# A helical minibinder on an S24/S26 peptidase domain

The starting design is a 69-residue minibinder that lays its third helix against the target, a Peptidase S24/S26A/S26B/S26C domain-containing protein. The structures and binding effects described here may be plausible, but all are computed predictions, not measurements.

Target sequence: MLDSAASRVARGETVRFRPTGNSMVPLIRSRQLVTVAPVDKATLAVGDVVLARVAGTVYLHKVTAIAGERVQIGNNRGRINGWTSRDRIFGRCVEVDEAPFTNPGAR

Starting design: MIRRLLRRIERLRPEVAGNEKFRREAYELYAEARRMIRNGATSYAVFQLKLQLKELPYEYRESRRRQRQ

Predicted complex (target, then binder):
């Protein structure tokens, strides 16, 4: 669950999990293993993929804009989730496992 | 690593050269990768380059698909 992962990352844990869906293609494909680590909120930049709460929902989406303490979050398909505060950015993605595109014939 | 990414960028540049926007973006990725090889880079910076390298050809293919329709 993303809420549980967000709490763990906010406490300083690095977490790994497999998100589902296609909202972050081609950056993250459904069920690819991602690693999300704690982040110094002052270092956030546009293009970071973050675990963030926007209007009550936790997303693993990207930073699309930054204005002072406000951070805009959106998916990679053109949809904007909204603006949130840096305090609601719990961590950022630092790795995506590339293995899901292994040749199916290789079993 | 960065050298593998550089080779992927080198193959991509001629494929997108017919579109000024994507040509410029591919050059920027090429230049960034070369700088990383010369000066070193954090693992996070390399990860971000990988994400950008995934994004650019995807956007290019989508733009071509729309043009053909």
């Amino acid at each position: 669950m993303l809420d549980s992962a967000a709490s763990r990352v906010a406490r300083g844990e690095t977490v790994r999990f497999r998100p589902t869906g296609n909202s972050m293609v081609p950056l993250i494909r459904s069920r690819q293993l991602v690693t999300v680590a704690p982040v110094d909120k002052a270092t956030l930049a546009v293009g970071d993929v973050v675990l963030a709460r926007v209007a009550g929902t936790v997303y693993l989406h990207k930073v699309t804009a930054i204005a002072g303490e406000r951070v805009q979050i959106g998916n990679n398909r053109g949809r904007i989730n909204g603006w949130t505060s840096r305090d609601r950015i719990f961590g950022r993605c630092v790795e995506v496992d590339e293995a899901p595109f292994t040749n199916p014939g290789a079993r | 690593m960065i050298r593998r990414l550089l080779r992927r960028i080198e193959r991509l540049r001629p494929e997108v050269a017919g579109n000024e926007k994507f040509r410029r973006e591919a050059y920027e990725l090429y230049a960034e990768a070369r700088r990383m090889i010369r000066n070193g880079a954090t693992s996070y910076a390399v990860f971000q380059l990988k994400l950008q390298l995934k994004e650019l050809p995807y956007e290019y293919r989508e733009s071509r698909r729309r043009q053909r329709q």

Early in helix 3, the binder's Tyr44, Phe47 and Lys50 meet the target's strands, around Asp48 and from Arg92 to Val96. Farther along, its Leu51, Lys54, Glu55 and Tyr58 meet target loops bearing Val25, Pro26, Leu27, Asn76 and Glu98. Every substitution is made in the binder, and each design is built on the running best and compared with it. The starting design fills that role at first.

## Where helix 3 meets the target's strands

What happens when Y44I and Q48D are made together? The binder's Tyr44 hydrogen-bonds to the target's Asp48 and rests against Arg92 and Val94, while the binder's Gln48 only grazes the target's Gly47 and Asp48. The modelled interface deteriorates sharply, leaving no reliable placement for the binder. Isoleucine cannot supply tyrosine's hydrogen bond, and the new aspartate would face an acidic residue, so either could be responsible.

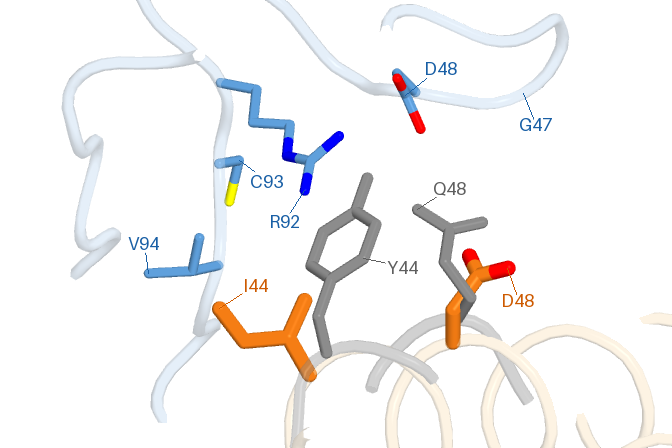
Y44I and Q48D are overlaid on the earlier pose near target Gly47, Asp48, Arg92 and Val94, with old side chains in gray, new ones in orange and target residues in blue. Throughout, dashed lines are the polar contacts of just the one model drawn; only those that persist from model to model count as bonds in the text.

How does Y44W fare alongside K50L? These replace the same tyrosine and a lysine that forms a salt bridge with the target's Glu95. The pair is predicted to destabilize the complex severely, and the binder's position becomes uncertain. Tryptophan may be too bulky for the tyrosine's site, and leucine cannot pair with a charge, but their effects cannot be separated.

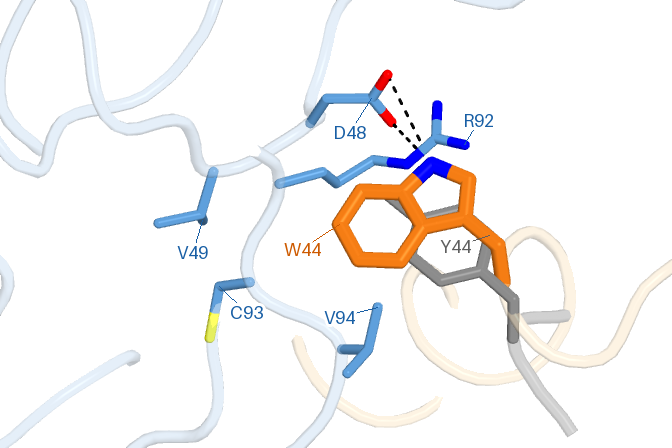
Y44W is shown with target Asp48, Val49, Arg92, Cys93 and Val94.

What about Y44D with Y58M? Here the second substitution replaces a tyrosine that lies against the target's Val25 and Pro26. The result is a large predicted loss, with no dependable binding arrangement. Aspartate could repel the target's Asp48, and removing an aromatic ring from both ends of the interface may cost packing.

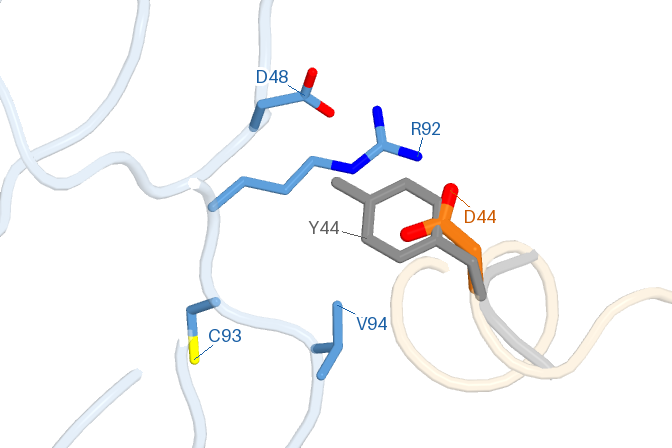
Y44D is superimposed on the earlier pose beside target Asp48, Arg92, Cys93 and Val94.

What does Q48R do alone? The glutamine it replaces makes only glancing contact with the target's Gly47 and Asp48. This substitution is predicted to boost binding, and the design becomes the running best. The binder's new Arg48 forms a salt bridge with the target's Asp48, lies against Gly47 and hydrogen-bonds to the backbone of Val46. Arginine's reach and positive charge probably suit this acidic edge.

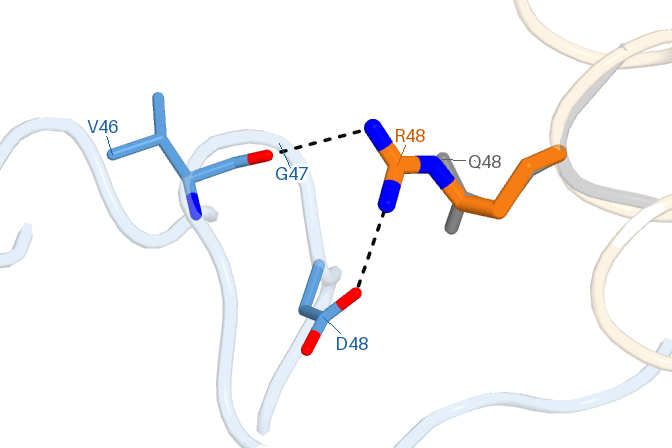
Q48R is shown next to target Val46, Gly47 and Asp48.

How do Y44H and E55H affect the complex? Tyr44 holds its place at the target's Asp48, Arg92 and Val94, while the binder's Glu55 touches Leu27 and hydrogen-bonds to Asn76. The pair is predicted to be tolerated, with no clear gain, so the running best stands.

The binder's His44 now packs against and hydrogen-bonds to the target's Arg92, and His55 keeps the bond to Asn76. The binder's Arg48 settles against the target's Asp48, but loses its bond to Val46 and approaches the like charge of Arg92. Its Phe47 and Lys54 lose touch with the target's Val96 and Pro26, respectively. Histidine's polar ring seems a workable stand-in at both positions, with the rearrangements roughly cancelling.

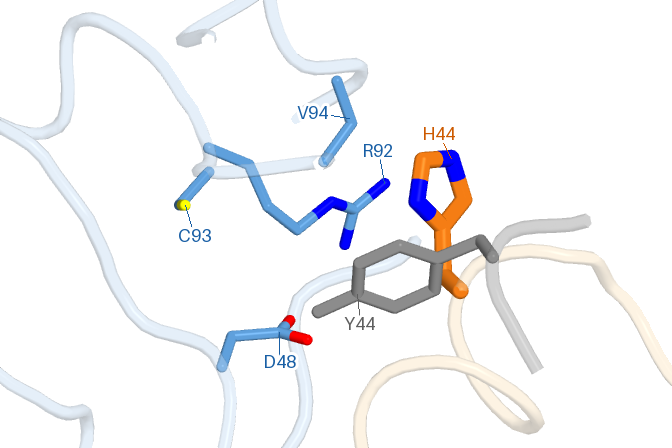
Y44H is shown among target Asp48, Arg92, Cys93 and Val94.

What follows from R48E? This reverses the charge of the arginine that engages the target's Val46, Gly47 and Asp48. It is predicted to be very damaging, and no trustworthy pose emerges. Because the substitution comes alone, the position is clearly sensitive, and repulsion from the target's Asp48 is the likely reason. That also casts suspicion on the earlier Q48D.

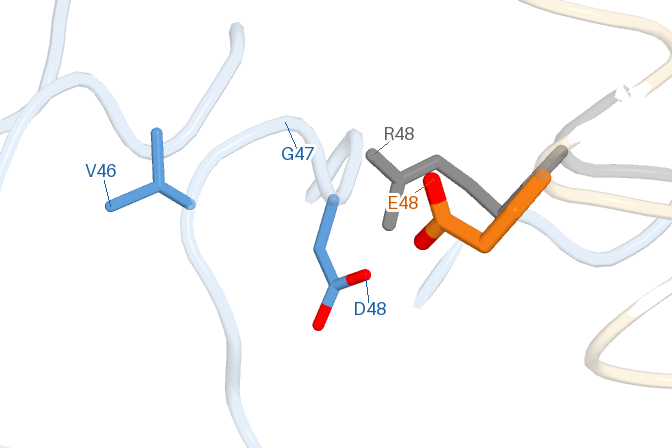
R48E is laid over the earlier pose by target Val46, Gly47 and Asp48.

And R48P, which replaces that same salt-bridging arginine with an uncharged residue? Predicted binding falls steeply, and the binder has no well-defined seat. Neutral glutamine supports a complex in the starting design, so lost charge is probably not the whole explanation. Proline lacks a backbone amide hydrogen and may distort the very helix that carries the interface.

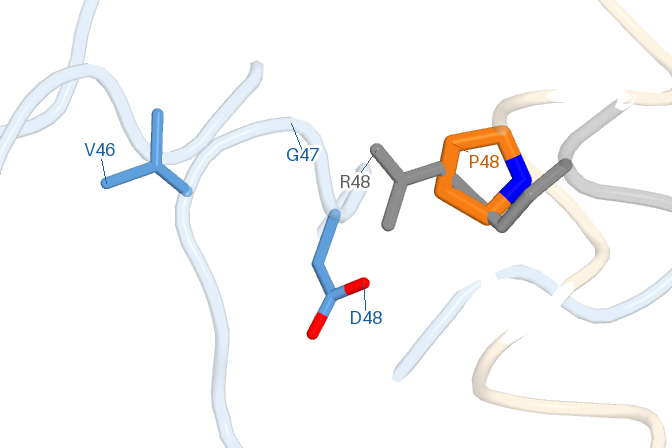
R48P is shown with target Val46, Gly47 and Asp48.

## The nonpolar middle of the interface

What is the effect of L51F? The binder's Leu51 nestles against the target's Leu27. With phenylalanine in its place, the modelled interface deteriorates. The ring still touches Leu27 and also reaches Val49 and Val96, so the contacts alone do not explain the loss. A larger, stiffer side chain may crowd a space that leucine fills comfortably.

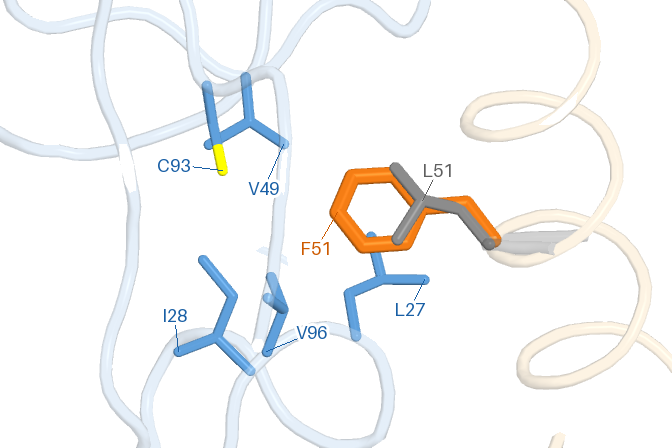
L51F is shown amid target Leu27, Ile28, Val49, Cys93 and Val96.

How does Y44H behave when paired with F47Y? Tyr44 bonds to the target's Asp48, and the binder's Phe47 covers the strand from Cys93 to Val96. This design is predicted to destabilize the complex greatly, and its docking is unreliable. Since Y44H is tolerated alongside E55H, suspicion falls on F47Y, whose hydroxyl may be buried without a partner. That remains an inference, as F47Y is not tested alone.

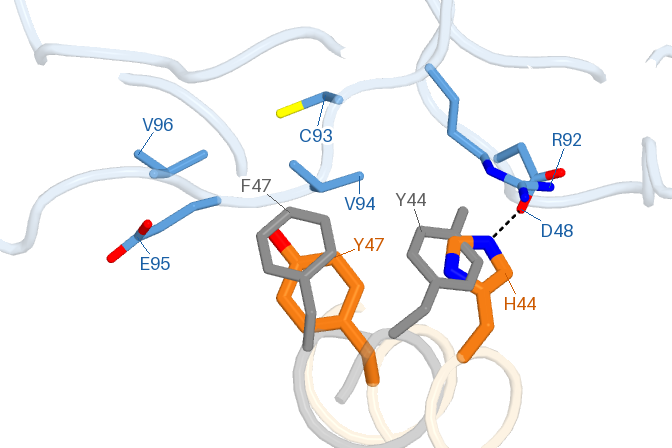
F47Y and Y44H are shown against target Asp48 and the strand from Arg92 to Val96.

What do Y44K and L51D bring? They replace the ring resting on the target's Arg92 and Val94 and the leucine touching Leu27. A large predicted loss follows, with no convincing placement of the binder. Aspartate would put a charge against a nonpolar surface, while lysine lacks a flat packing face and could be repelled by Arg92. Either might be enough.

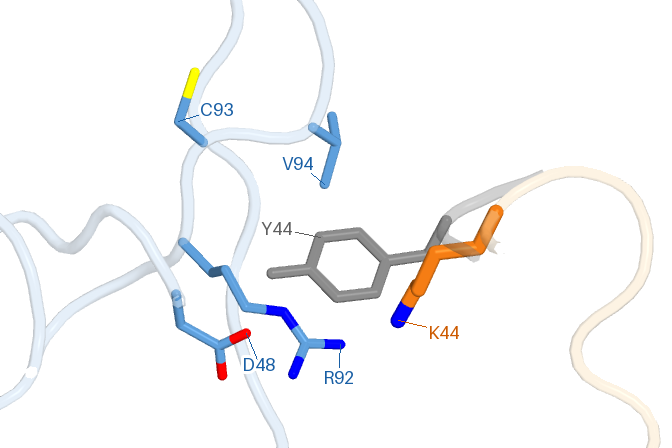
Y44K is overlaid on the earlier pose near target Asp48, Arg92, Cys93 and Val94.

## The loop side of the interface and its surroundings

What happens with R8K and P57V? Neither the binder's Arg8, in helix 1, nor its Pro57, in helix 3, makes lasting contact with the target. The modelled interface improves, and this design takes over as the running best, carrying Q48R with it.

The new residues also stay clear of the target. However, the binder's Lys50 gains packing and a salt bridge with the target's Glu98, plus a hydrogen bond to the backbone of Val96, while Lys54 loses contact with Pro26. Removing a proline may let helix 3 sit more regularly, though the credit belongs to the pair.

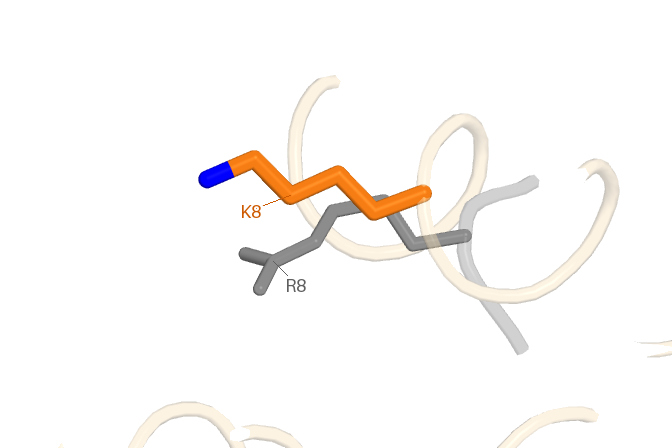
R8K is shown with no target residue near enough to draw.

How about L56A with R61E? Both replace helix 3 residues that have no persistent target contact. Together they are predicted to diminish binding greatly. Neither replacement engages the target, so direct contacts offer no explanation. Leucine may support the binder's own fold, or the charge reversal may disturb the helix.

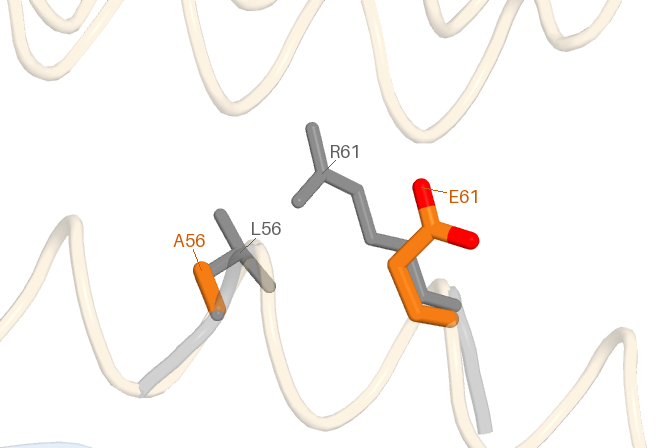
R61E and L56A are shown without any target residue in range.

What comes of L51V with E55V? Leu51 touches the target's Leu27, and in the running best Glu55 lies against Pro26 and bonds to Asn76. The pair is predicted to be highly damaging, leaving the binder's location unresolved. Valine is shorter than either residue and has no side-chain group to bond with Asn76. Its branching near the backbone also suits helices poorly, so both substitutions could contribute.

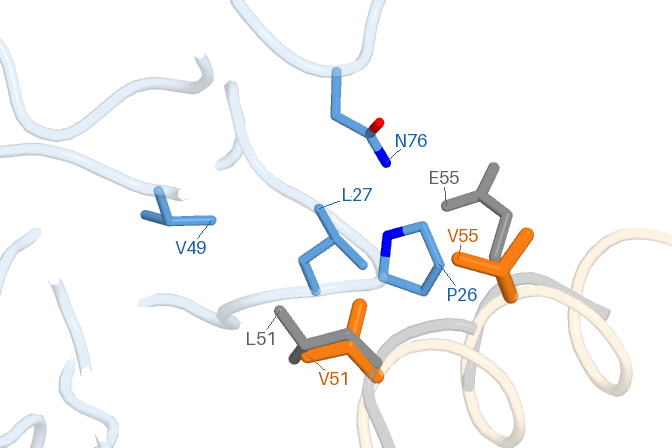
E55V and L51V are shown beside target Pro26, Leu27, Val49 and Asn76.

What does R61E do by itself? The arginine has no regular partner on the target. Predicted binding is essentially unchanged, and the running best stays. The glutamate likewise makes no lasting contact. This points to L56A, alone or in combination with R61E, as the source of the earlier loss, and suggests that Leu56 has a structural role.

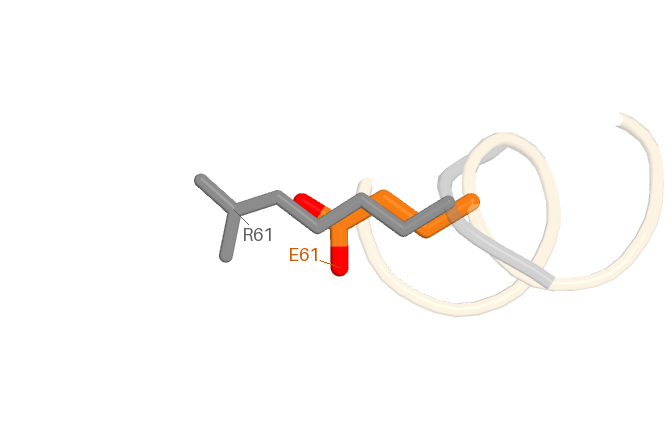
R61E is shown alone, with no target residue close by.

How does the complex respond to K50G and K54T? The binder's Lys50 forms salt bridges with the target's Glu95 and Glu98 and bonds to the backbone of Val96, while Lys54 also pairs with Glu98. The design is predicted to be tolerated, scarcely differing from the running best, which is retained.

Gly50 makes no consistent contact, and Thr54 leans on the target's Pro26. Exposed salt bridges compete with water and may contribute little here, or the new packing may compensate. It therefore seems doubtful that Lys50's contacts alone explain either the loss with Y44W and K50L or the gain with R8K and P57V.

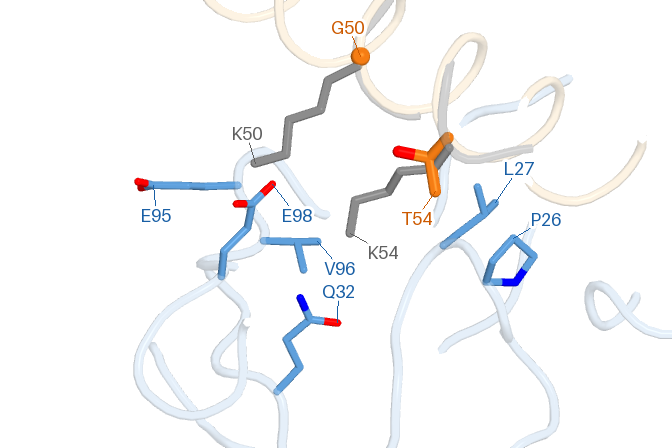
K54T and K50G are shown near target Pro26, Leu27, Glu95, Val96 and Glu98.

What results from M1S with E55Q? The binder's terminal Met1 has no stable target contact, whereas Glu55 meets the target's Pro26 and Asn76. The pair is predicted to stabilize the complex and becomes the running best. Ser1 remains uninvolved, and Gln55 keeps the same packing and hydrogen bond, so the contacts do not account for the gain. A neutral amide may be easier to bury partly than a carboxylate, but an effect of M1S cannot be excluded.

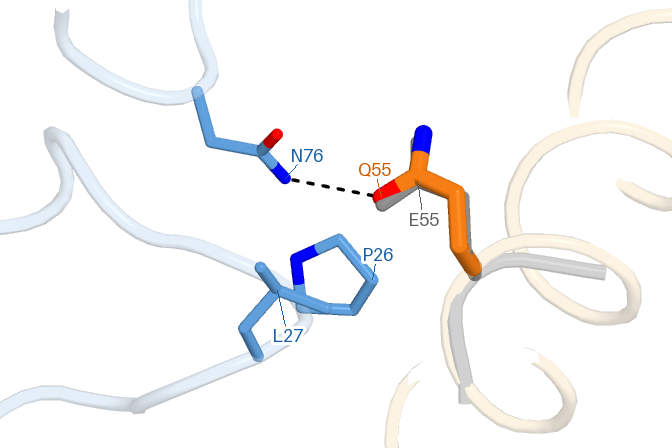
E55Q is shown with target Pro26, Leu27 and Asn76.

What do R3Y and L12F change? The binder's Arg3 and Leu12 lie in helix 1 and have no sustained contact with the target. The modelled interface holds about level, and the substitutions are not kept. Neither ring engages the target, and the binder appears to accommodate both.

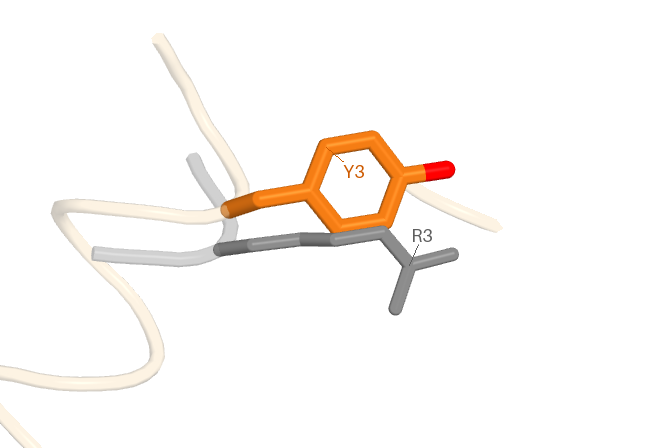
R3Y is shown with no target residue within drawing distance.

## The whole interface

The best design overall carries M1S, R8K, Q48R, E55Q and P57V. It shows a large predicted gain over the start, and its interface is modelled with confidence.

Final design: SIRRLLRKIERLRPEVAGNEKFRREAYELYAEARRMIRNGATSYAVFRLKLQLKQLVYEYRESRRRQRQ

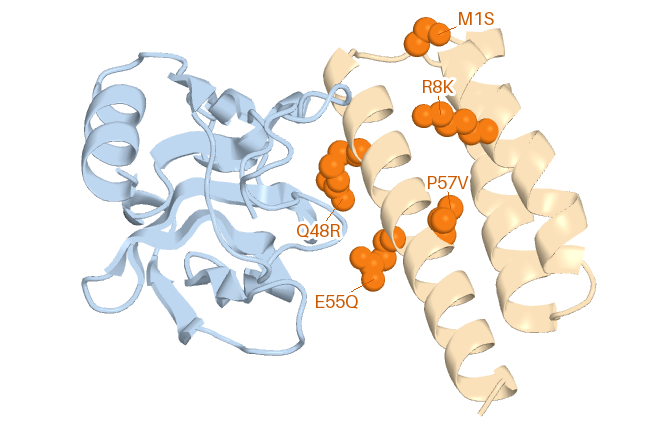
The final complex has the target in pale blue, the binder in pale orange and the side chains that differ from the start as orange spheres.

The predictions favor an unbroken helix 3, with binder positions 44, 47, 48, 51, 55 and 58 carrying the interface. Against the target's strands, they favor a polar aromatic at 44 (tyrosine, or possibly histidine), phenylalanine at 47 and arginine at 48, facing the target's Asp48. Against the loops, they favor leucine at 51 and a hydrogen-bonding residue such as glutamine at 55, facing Asn76. Tyr58 is retained over the target's Val25 and Pro26, though its only replacement comes in a pair. The lysines at 50 and 54 complement the target's glutamates but appear replaceable, while Leu56 seems worth keeping despite making no steady contact.

The clearest things to avoid, according to the predictions, are an acid or proline at 48 and phenylalanine at 51. Paired substitutions also warn, less decisively, against tryptophan or nonaromatic residues at 44, tyrosine at 47, aspartate or valine at 51, valine at 55 and alanine at 56.